# Fitting a nanobody to a charged helical face of NPY3

A protein surface crowded with charges poses a chemical problem. Water already solvates it well, so a binder must make up for the hydrogen bonds it displaces while finding nonpolar surface to bury. This site on Arabidopsis thaliana NPY3, a member of the NPH3 family, is such a surface: mostly helical, with acidic, basic and hydrophobic side chains close together.

The target sequence: DWWVEDLAELSIDLFKRVVSTIRRKGGVLPEVIGEALEVYAAKRIPGFMIQNDDNDDEEDVMEQRSLLETLVSMLPSEKQSVSCGFLIKLLKSSVSFECGEEERKELSRRIGEKLEEANVGDLLIRAPEGGETVYDIDIVETLIDEFVTQTEKRDELDCSDDINDSSKANVAKLIDGYLAEISRIETNLSTTKFITIAEKVSTFPRQSHDGVYRAIDMFLKQHPGITKSEKKSSSKLMDCRKLSPEACAHAVQNERLPLRVVVQILFFEQVR

The starting nanobody: AVQLQASGGGFVQPGGSLRLSCAASGFEFDNYDMNWFRQAPGKEREFVSSISSSGYSTYYADSVKGRFTISRDNSKNTVYLQMNSLRAEDTATYYCAAQWGFEPSEYQYWGQGTQVTVSS

Backbone model:
């Protein structure tokens, strides 16, 4: 809408006053308010579309922190009002500008409600300076935990199983892809962390376990120093019976896998 | 059957642009990194660009950096190569390839290619 673009030219104080007035009067869908917030953030927050270079100017950081906290406070509560991608960009900015814990918790809760809509790239959130990893893995664990917690509540309330299964399947695919990507990038990713994340979604429905296998293989390839016990533990994440013929063919020639796993795959191929 | 169908090639003047597409079927596209290679007559096949399975990480040969952009749409099982500021030396058959890992020895599937000719 044309007025959405015009609002992005306003100072944050004026933007807040105008949006508050529009919401008070009613007649504007929450989705339109969400769009106005997204357009404003994209225009006024440096590097919002791409998590950017560090800004060490304390005054700039404090100004951006205040602006960002104001935008988070203005988010409509309605689930459909904002996209998961927008919420994740707000979370990325909140980490960069050191926003308060309350804002981060609220963003995480909202992201968890619609995690199935995220892409792998959305989950690649830069870690704070001085960390052991390039990307913040703990924040992703938090997002998965929020999703799991909310899904369990819906199961208790006898919500539609088909809707929950579809969401779980999408999140499983998302997390399998995330693990593959982070395994490629992070030489310091521990076996314990990899397994912990994978186990959170291990029981979710999947069309096949090819994605899980690929994540395991990428992890093993980038971490050649892991122990035999760690290889065994990682390999238990996949069900060899659920591998496609393509994945089985690849796996039986894969020297990174424990021999026991290769034998299991060969056995199941004969029974097929 | 696995199929990688490259298209979008053609005849273009120096400085022009083309967008290549490679549509995939018969495998789980989302589990593969996608690559573009090219081969000029009488030369060996050379790497052009790659994009990770998620679309997040991209890589480019030095000769094309800043001029070419790789992208993918996993909902359409398609990888793209936007080629700008084309030069005569970009003339080649362009191939897409699906890759399990990130090393060259792990290319699983190859497309047939599409011809790009840059000439005045």
């Amino acid at each position: 809408d044309w007025w959405v673009e015009d609002l992005a030219e306003l100072s944050i104080d004026l933007f807040k006053r105008v949006v508050s007035t529009i919401r008070r009067k009613g007649g504007v869908l929450p989705e339109v308010i969400g769009e106005a917030l997204e357009v404003y953030a994209a225009k006024r927050i440096p590097g919002f579309m791409i998590q950017n270079d560090d800004n060490d100017d304390e005054e700039d950081v404090m100004e951006q922190r205040s602006l960002l906290e104001t935008l988070v406070s203005m988010l409509p509560s309605e689930k459909q009002s904002v996209s998961c991608g927008f919420l994740i960009k707000l979370l990325k900015s909140s980490v960069s500008f050191e926003c308060g814990e309350e804002e981060r918790k609220e963003l995480s809760r909202r992201i968890g409600e619609k995690l199935e809509e995220a892409n792998v790239g959305d989950l690649l959130i830069r870690a704070p300076e001085g960390g052991e990893t390039v990307y913040d893995i703990d924040i992703v664990e938090t997002l998965i935990d929020e999703f799991v917690t909310q899904t369990e509540k819906r199961d208790e309330l006898d919500c539609s199983d088909d809707i929950n299964d579809s969401s779980k399947a999408n999140v499983a695919k998302l997390i399998d892809g995330y693990l593959a990507e982070i395994s490629r990038i992070e030489t310091n990713l521990s076996t314990t962390k990899f397994i912990t994340i994978a186990e959170k979604v291990s029981t979710f429905p999947r069309q096949s376990h090819d994605g899980v296998y690929r994540a395991i293989d990428m992890f093993l390839k980038q971490h050649p120093g892991i122990t035999k016990s760690e290889k065994k533990s990682s390999s238990k994440l996949m069900d060899c019976r659920k591998l496609s013929p393509e994945a089985c063919a690849h796996a039986v020639q894969n020297e990174r896998l424990p021999l026991r796993v290769v034998v299991q795959i060969l056995f199941f191929e004969q029974v097929r | 059957a696995v199929q990688l169908q490259a298209s979008g090639g053609g005849f273009v003047q120096p400085g022009g642009s083309l967008r290549l597409s490679c549509a995939a079927s018969g495998f789980e596209f989302d589990n593969y990194d996608m690559n573009w290679f090219r081969q000029a007559p009488g030369k060996e096949r050379e790497f052009v660009s790659s994009i990770s399975s998620s679309g997040y990480s991209t890589y480019y040969a030095d000769s094309v950096k800043g001029r070419f952009t790789i992208s993918r749409d996993n909902s359409k099982n398609t990888v793209y190569l936007q080629m700008n500021s084309l030069r005569a030396e970009d003339t080649a058959t362009y191939y897409c390839a699906a890759q399990w890992g990130f090393e060259p020895s792990e290319y699983q599937y190859w497309g047939q290619g599409t011809q790009v000719t840059v000439s005045s």

Every structure and change in binding described here is a computed prediction, with no measurement behind it. Residues are numbered sequentially along each chain, not by an antibody scheme. Each step modifies the parent sequence, meaning the best design so far.

## CDR2 and the surface around target L124

Step 1 makes the replacements S53N and Y56W, and the result is predicted to bind far more tightly. Binder N53 keeps serine's hydrogen bond to target R214 and also rests against it. Tryptophan gives up tyrosine's hydrogen bond to target Y135, but its broader ring covers target Y135 and E181 as well as G121 and L124. Either replacement could be responsible, and both enter the parent sequence.

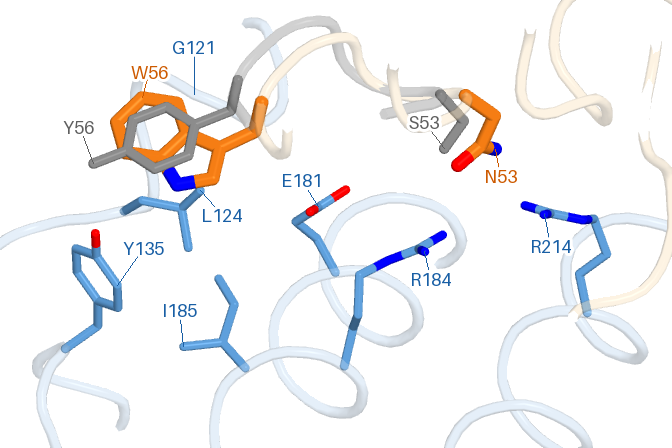
Y56W and S53N, with old side chains gray, new ones orange, and target residues including L124, Y135, E181 and R214 blue. Here and below, any dashes link polar atoms that lie close in one sampled model; the text goes by what most predictions agree on, which may be fewer bonds.

Step 2 tries W56Y alone, and predicted affinity is much lower. Tyrosine recovers the hydrogen bond to target Y135 but leaves G121, while binder N53 loses its hold on target R214. In this background, tryptophan's shape appears to be worth more than tyrosine's hydroxyl.

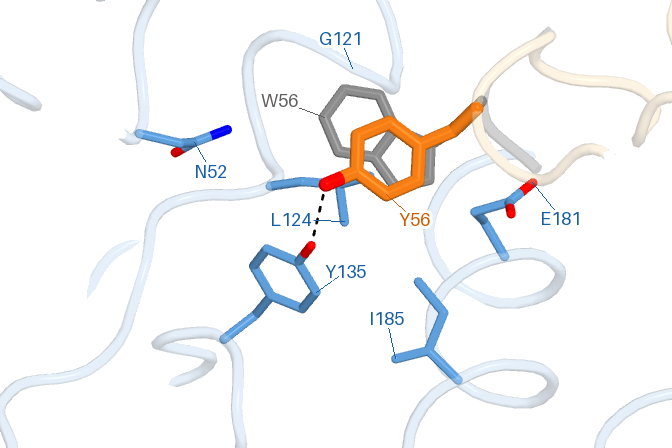
W56Y among target N52, G121, L124, Y135, E181 and I185.

Pairing W56K with E103D in step 3 brings a large predicted loss. The complex cannot be modelled reliably, so the new contacts are unknown. Lysine puts a flexible, charged chain where a ring covered target L124, and the shorter aspartate may strain binder position 103's salt bridge to target R256. Either could contribute.

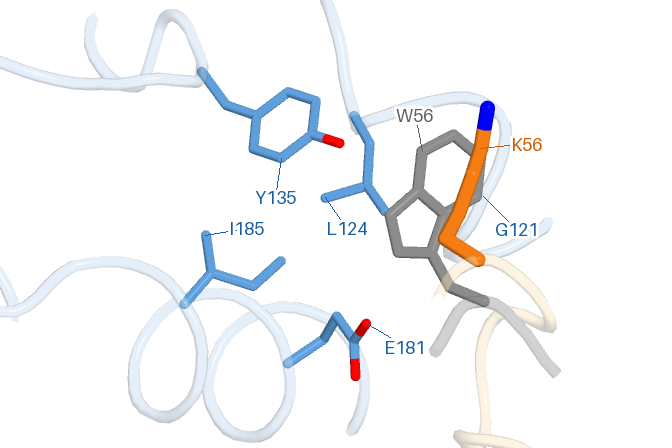
W56K with target G121, L124, Y135, E181 and I185.

With N53S, step 4 is predicted to bind more weakly. Serine still hydrogen-bonds to target R214 but lacks asparagine's additional packing, and binder F102 also slips off that arginine. A looser fit around it may explain the drop. The parent sequence keeps N53 and W56.

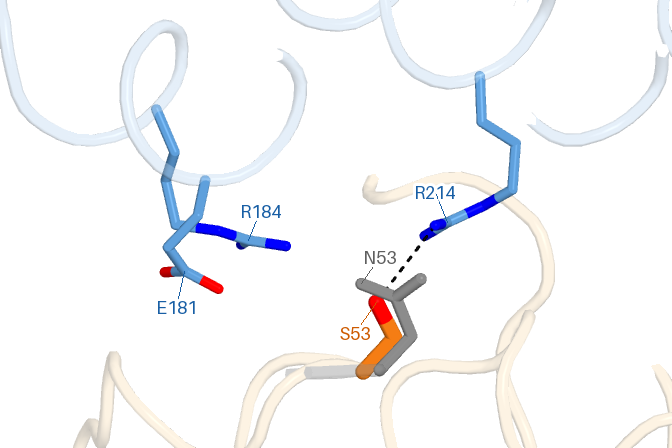
N53S beside target E181, R184 and R214.

## The loops around target R214

Step 5 introduces W100F in CDR3, a predicted gain. Phenylalanine meets the same target residues as tryptophan (D210, Y213, R214, A247 and H250) and keeps the backbone hydrogen bond to R214, so its own contacts do not explain the result. The smaller ring may let CDR1 settle differently, since binder E28 and N31 gain contacts with target Q207, S208 and D210. F100 is carried forward.

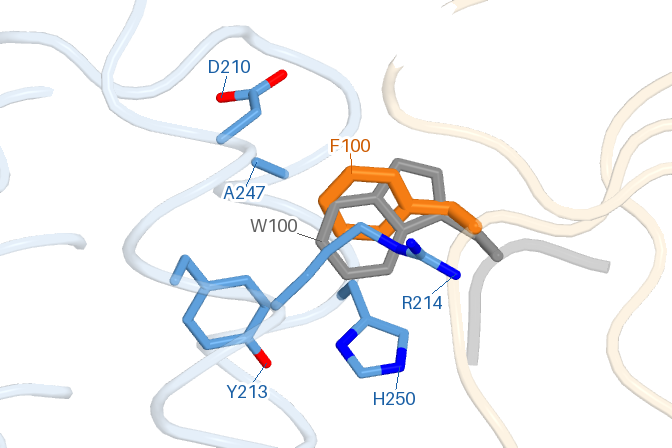
W100F against target D210, Y213, R214, A247 and H250.

Step 6 combines D33E, S54H and E106N, and scores below the parent sequence in predicted binding. Binder D33 forms salt bridges with target R184 and R214, whereas glutamate only grazes R214, suggesting that length matters as well as charge. Histidine stays against target V120 but lacks serine's hydrogen bond to E181, and binder N106 loses a hydrogen bond to target H250. The cost cannot be assigned to any one replacement.

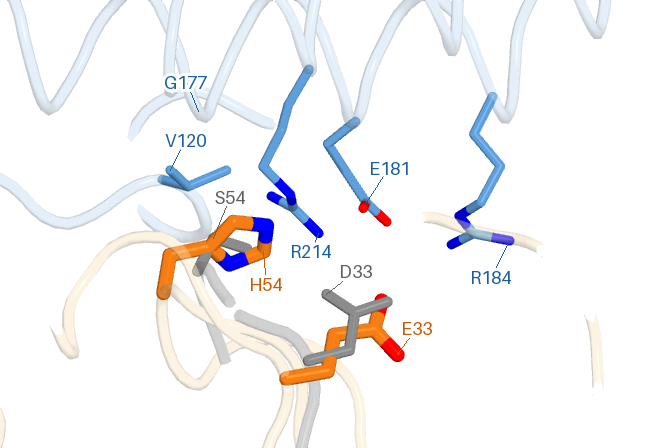
S54H and D33E with target V120, G177, E181, R184 and R214.

D30Y, D33Y, Y59Q and F100M arrive together in step 7 and are predicted to be very harmful. No dependable binding geometry emerges. The tyrosines remove the acids that paired with target K173, R184 and R214, a plausible cause. However, methionine also removes a well-packed ring, and glutamine replaces a tyrosine that brushed target R184.

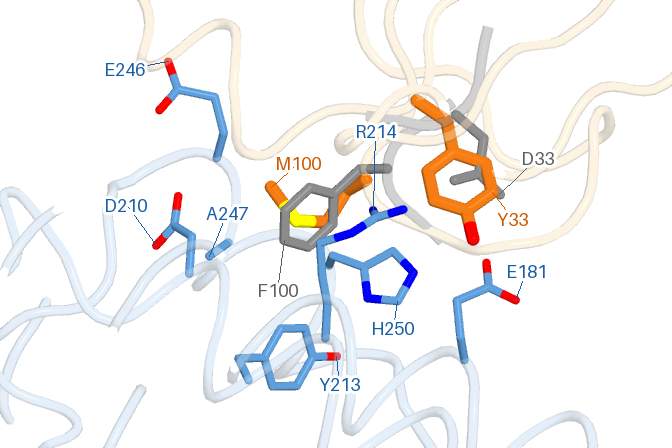
F100M and D33Y near target E181, D210, Y213, R214 and H250.

## CDR2, CDR3 and the helix bearing target M218

Step 8 makes N53G, W56Y and F102Y, leaving predicted affinity about the same. Glycine drops the hydrogen bond to target R214, while binder Y56 forms one to target Y135. Binder Y102 keeps phenylalanine's contacts with target R214, D217, M218 and K221 and adds a hydrogen bond to the R214 backbone. Since W56Y was costly earlier, that bond may be compensating, although the parent sequence has also acquired F100. None of the replacements is kept.

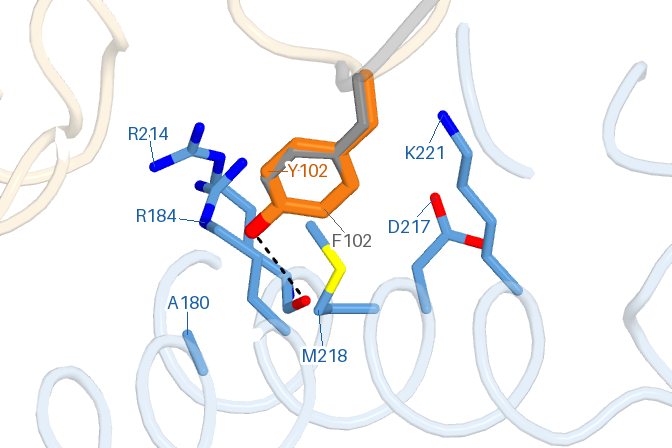
F102Y with target R214, D217, M218 and K221.

Step 9 uses N53S with W56Y and F102Y, and the set is predicted to be harmless, with no real gain. Binder Y102 makes the same bond to the target backbone, and Y56 covers target G121, L124 and E181. Serine retains the hydrogen bond to target R214 that glycine lacked, yet fares similarly, so that bond seems to matter little here. The parent sequence stands.

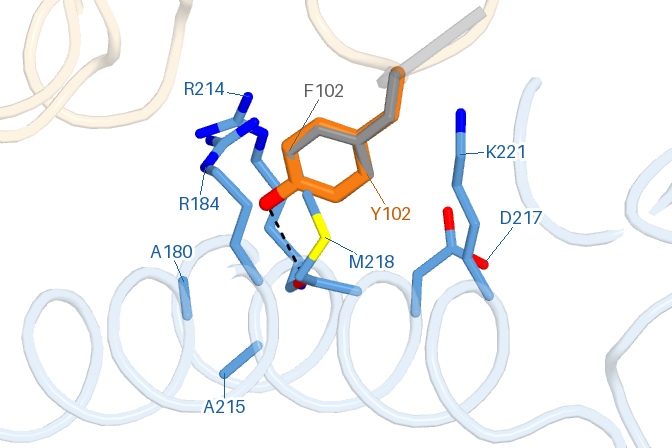
F102Y alongside target R214, A215, D217, M218 and K221.

In step 10, E28D, N35G, N53S, F102Y and S105D give a slight predicted gain. Binder D28 withdraws from target Q207 and S208, but also from the like charge of D210, which may ease repulsion. Binder S53 hydrogen-bonds to target R214, and Y102 again reaches that residue's backbone. Binder positions 35 and 105 have no lasting target contact before or after. No single replacement can take the credit, and all five join the parent sequence.

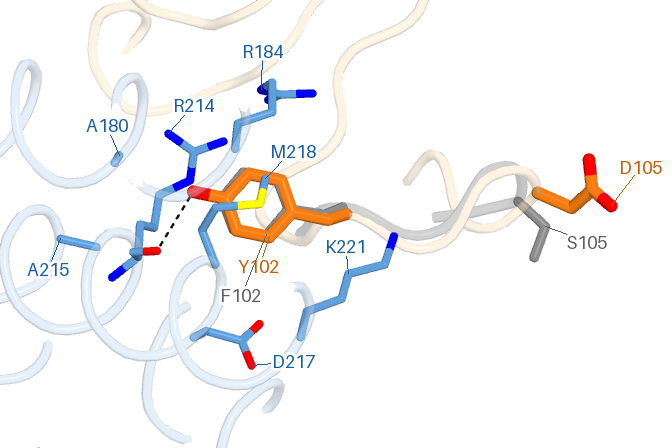
F102Y and S105D, with target residues including R214, D217, M218 and K221.

## The CDR3 rim and the neighbours of target R214

D105G and Y107F, in step 11, make no appreciable difference to predicted binding and are not kept. Neither binder position engages the target steadily with either side chain, which probably explains the tolerance.

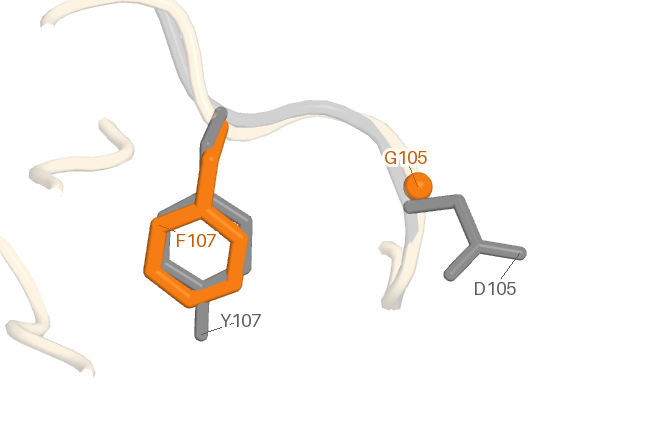
D105G and Y107F, with no target residue near enough to draw.

Step 12 tries Y102W, and predicted affinity holds level. Tryptophan preserves the hydrogen bond to the backbone of target R214 and spreads onto target A180 and R184. There seems to be room for a larger ring but no net reward for it, so binder Y102 stays.

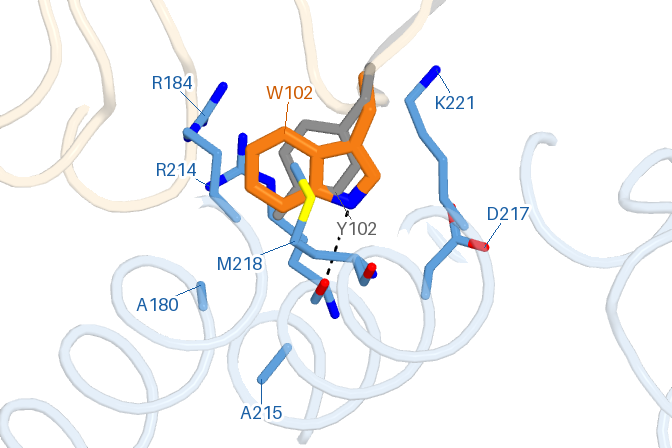
Y102W among target A180, R184, R214, D217, M218 and K221.

Step 13 brings D105S, E106Q and Y107F, and is predicted to bind about as tightly as the parent sequence. Binder Q106 gains a hydrogen bond to target H250, and binder Y32 gains one to target E246, while positions 105 and 107 remain unengaged. Such peripheral bonds may merely replace bonds to water. The set is left behind.

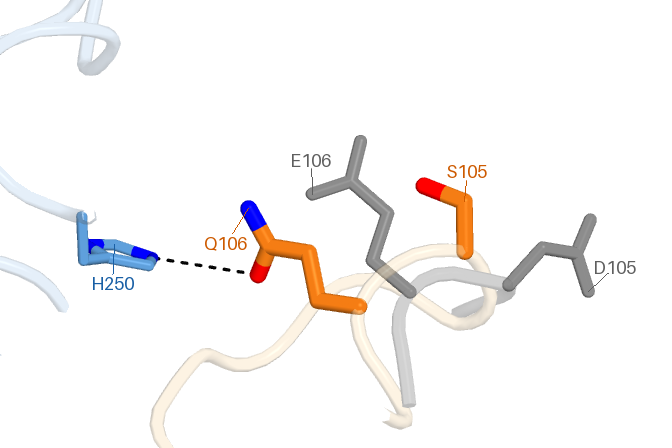
E106Q and D105S with target H250.

Step 14 pairs S53N with D105S, a neutral change in predicted binding that is not adopted. Asparagine hydrogen-bonds to target R214 as serine does, without the extra packing seen earlier, and binder position 105 stays off the target. Asparagine's earlier advantage therefore appears to depend on its surroundings.

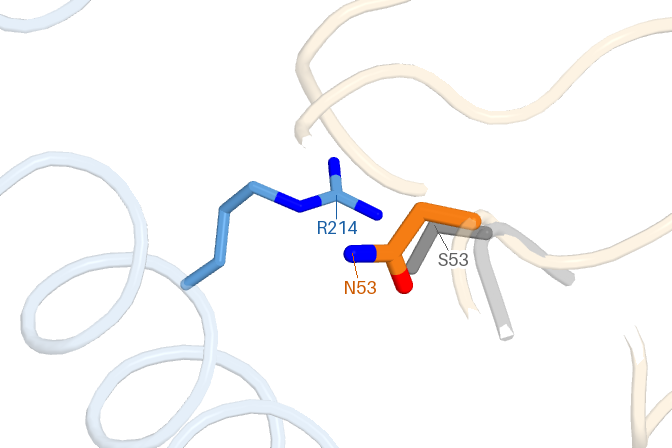
S53N next to target R214.

## The whole interface

The best design comes from step 10 and is predicted to bind far more tightly than the starting nanobody. It carries E28D, N35G, Y56W, W100F, F102Y and S105D, with position 53 back at serine.

Its sequence: AVQLQASGGGFVQPGGSLRLSCAASGFDFDNYDMGWFRQAPGKEREFVSSISSSGWSTYYADSVKGRFTISRDNSKNTVYLQMNSLRAEDTATYYCAAQFGYEPDEYQYWGQGTQVTVSS

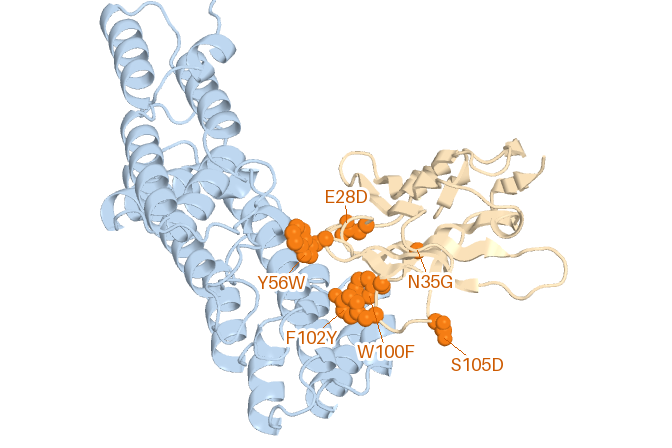
The final complex, with the target pale blue, the binder pale orange, and side chains that differ from the start as orange spheres.

The predictions favor aromatic binder residues at 56, 100 and 102, set among well-placed polar groups. The clearest preferences are tryptophan at 56, over target G121 and L124, and phenylalanine rather than tryptophan at 100, against target Y213, R214 and H250. Tyrosine at 56 keeps pace only in combinations that include Y102. At 102, tyrosine and tryptophan serve about equally, each lying against target M218 and donating a hydrogen bond to the R214 backbone.

Around these rings, the favored designs keep binder D30 facing target K173, binder D33 facing target R184 and R214, and small serines at 52, 54 and 57 bonded to target E181, though none of these is tested alone. Binder position 53 accepts serine or asparagine in the final background, and 105 to 107 tolerate several replacements.

The predictions argue against lengthening or neutralizing binder D33, enlarging S54, or exchanging the rings at 56 and 100 for flexible chains, with the caveat that each warning comes from replacements made in combination.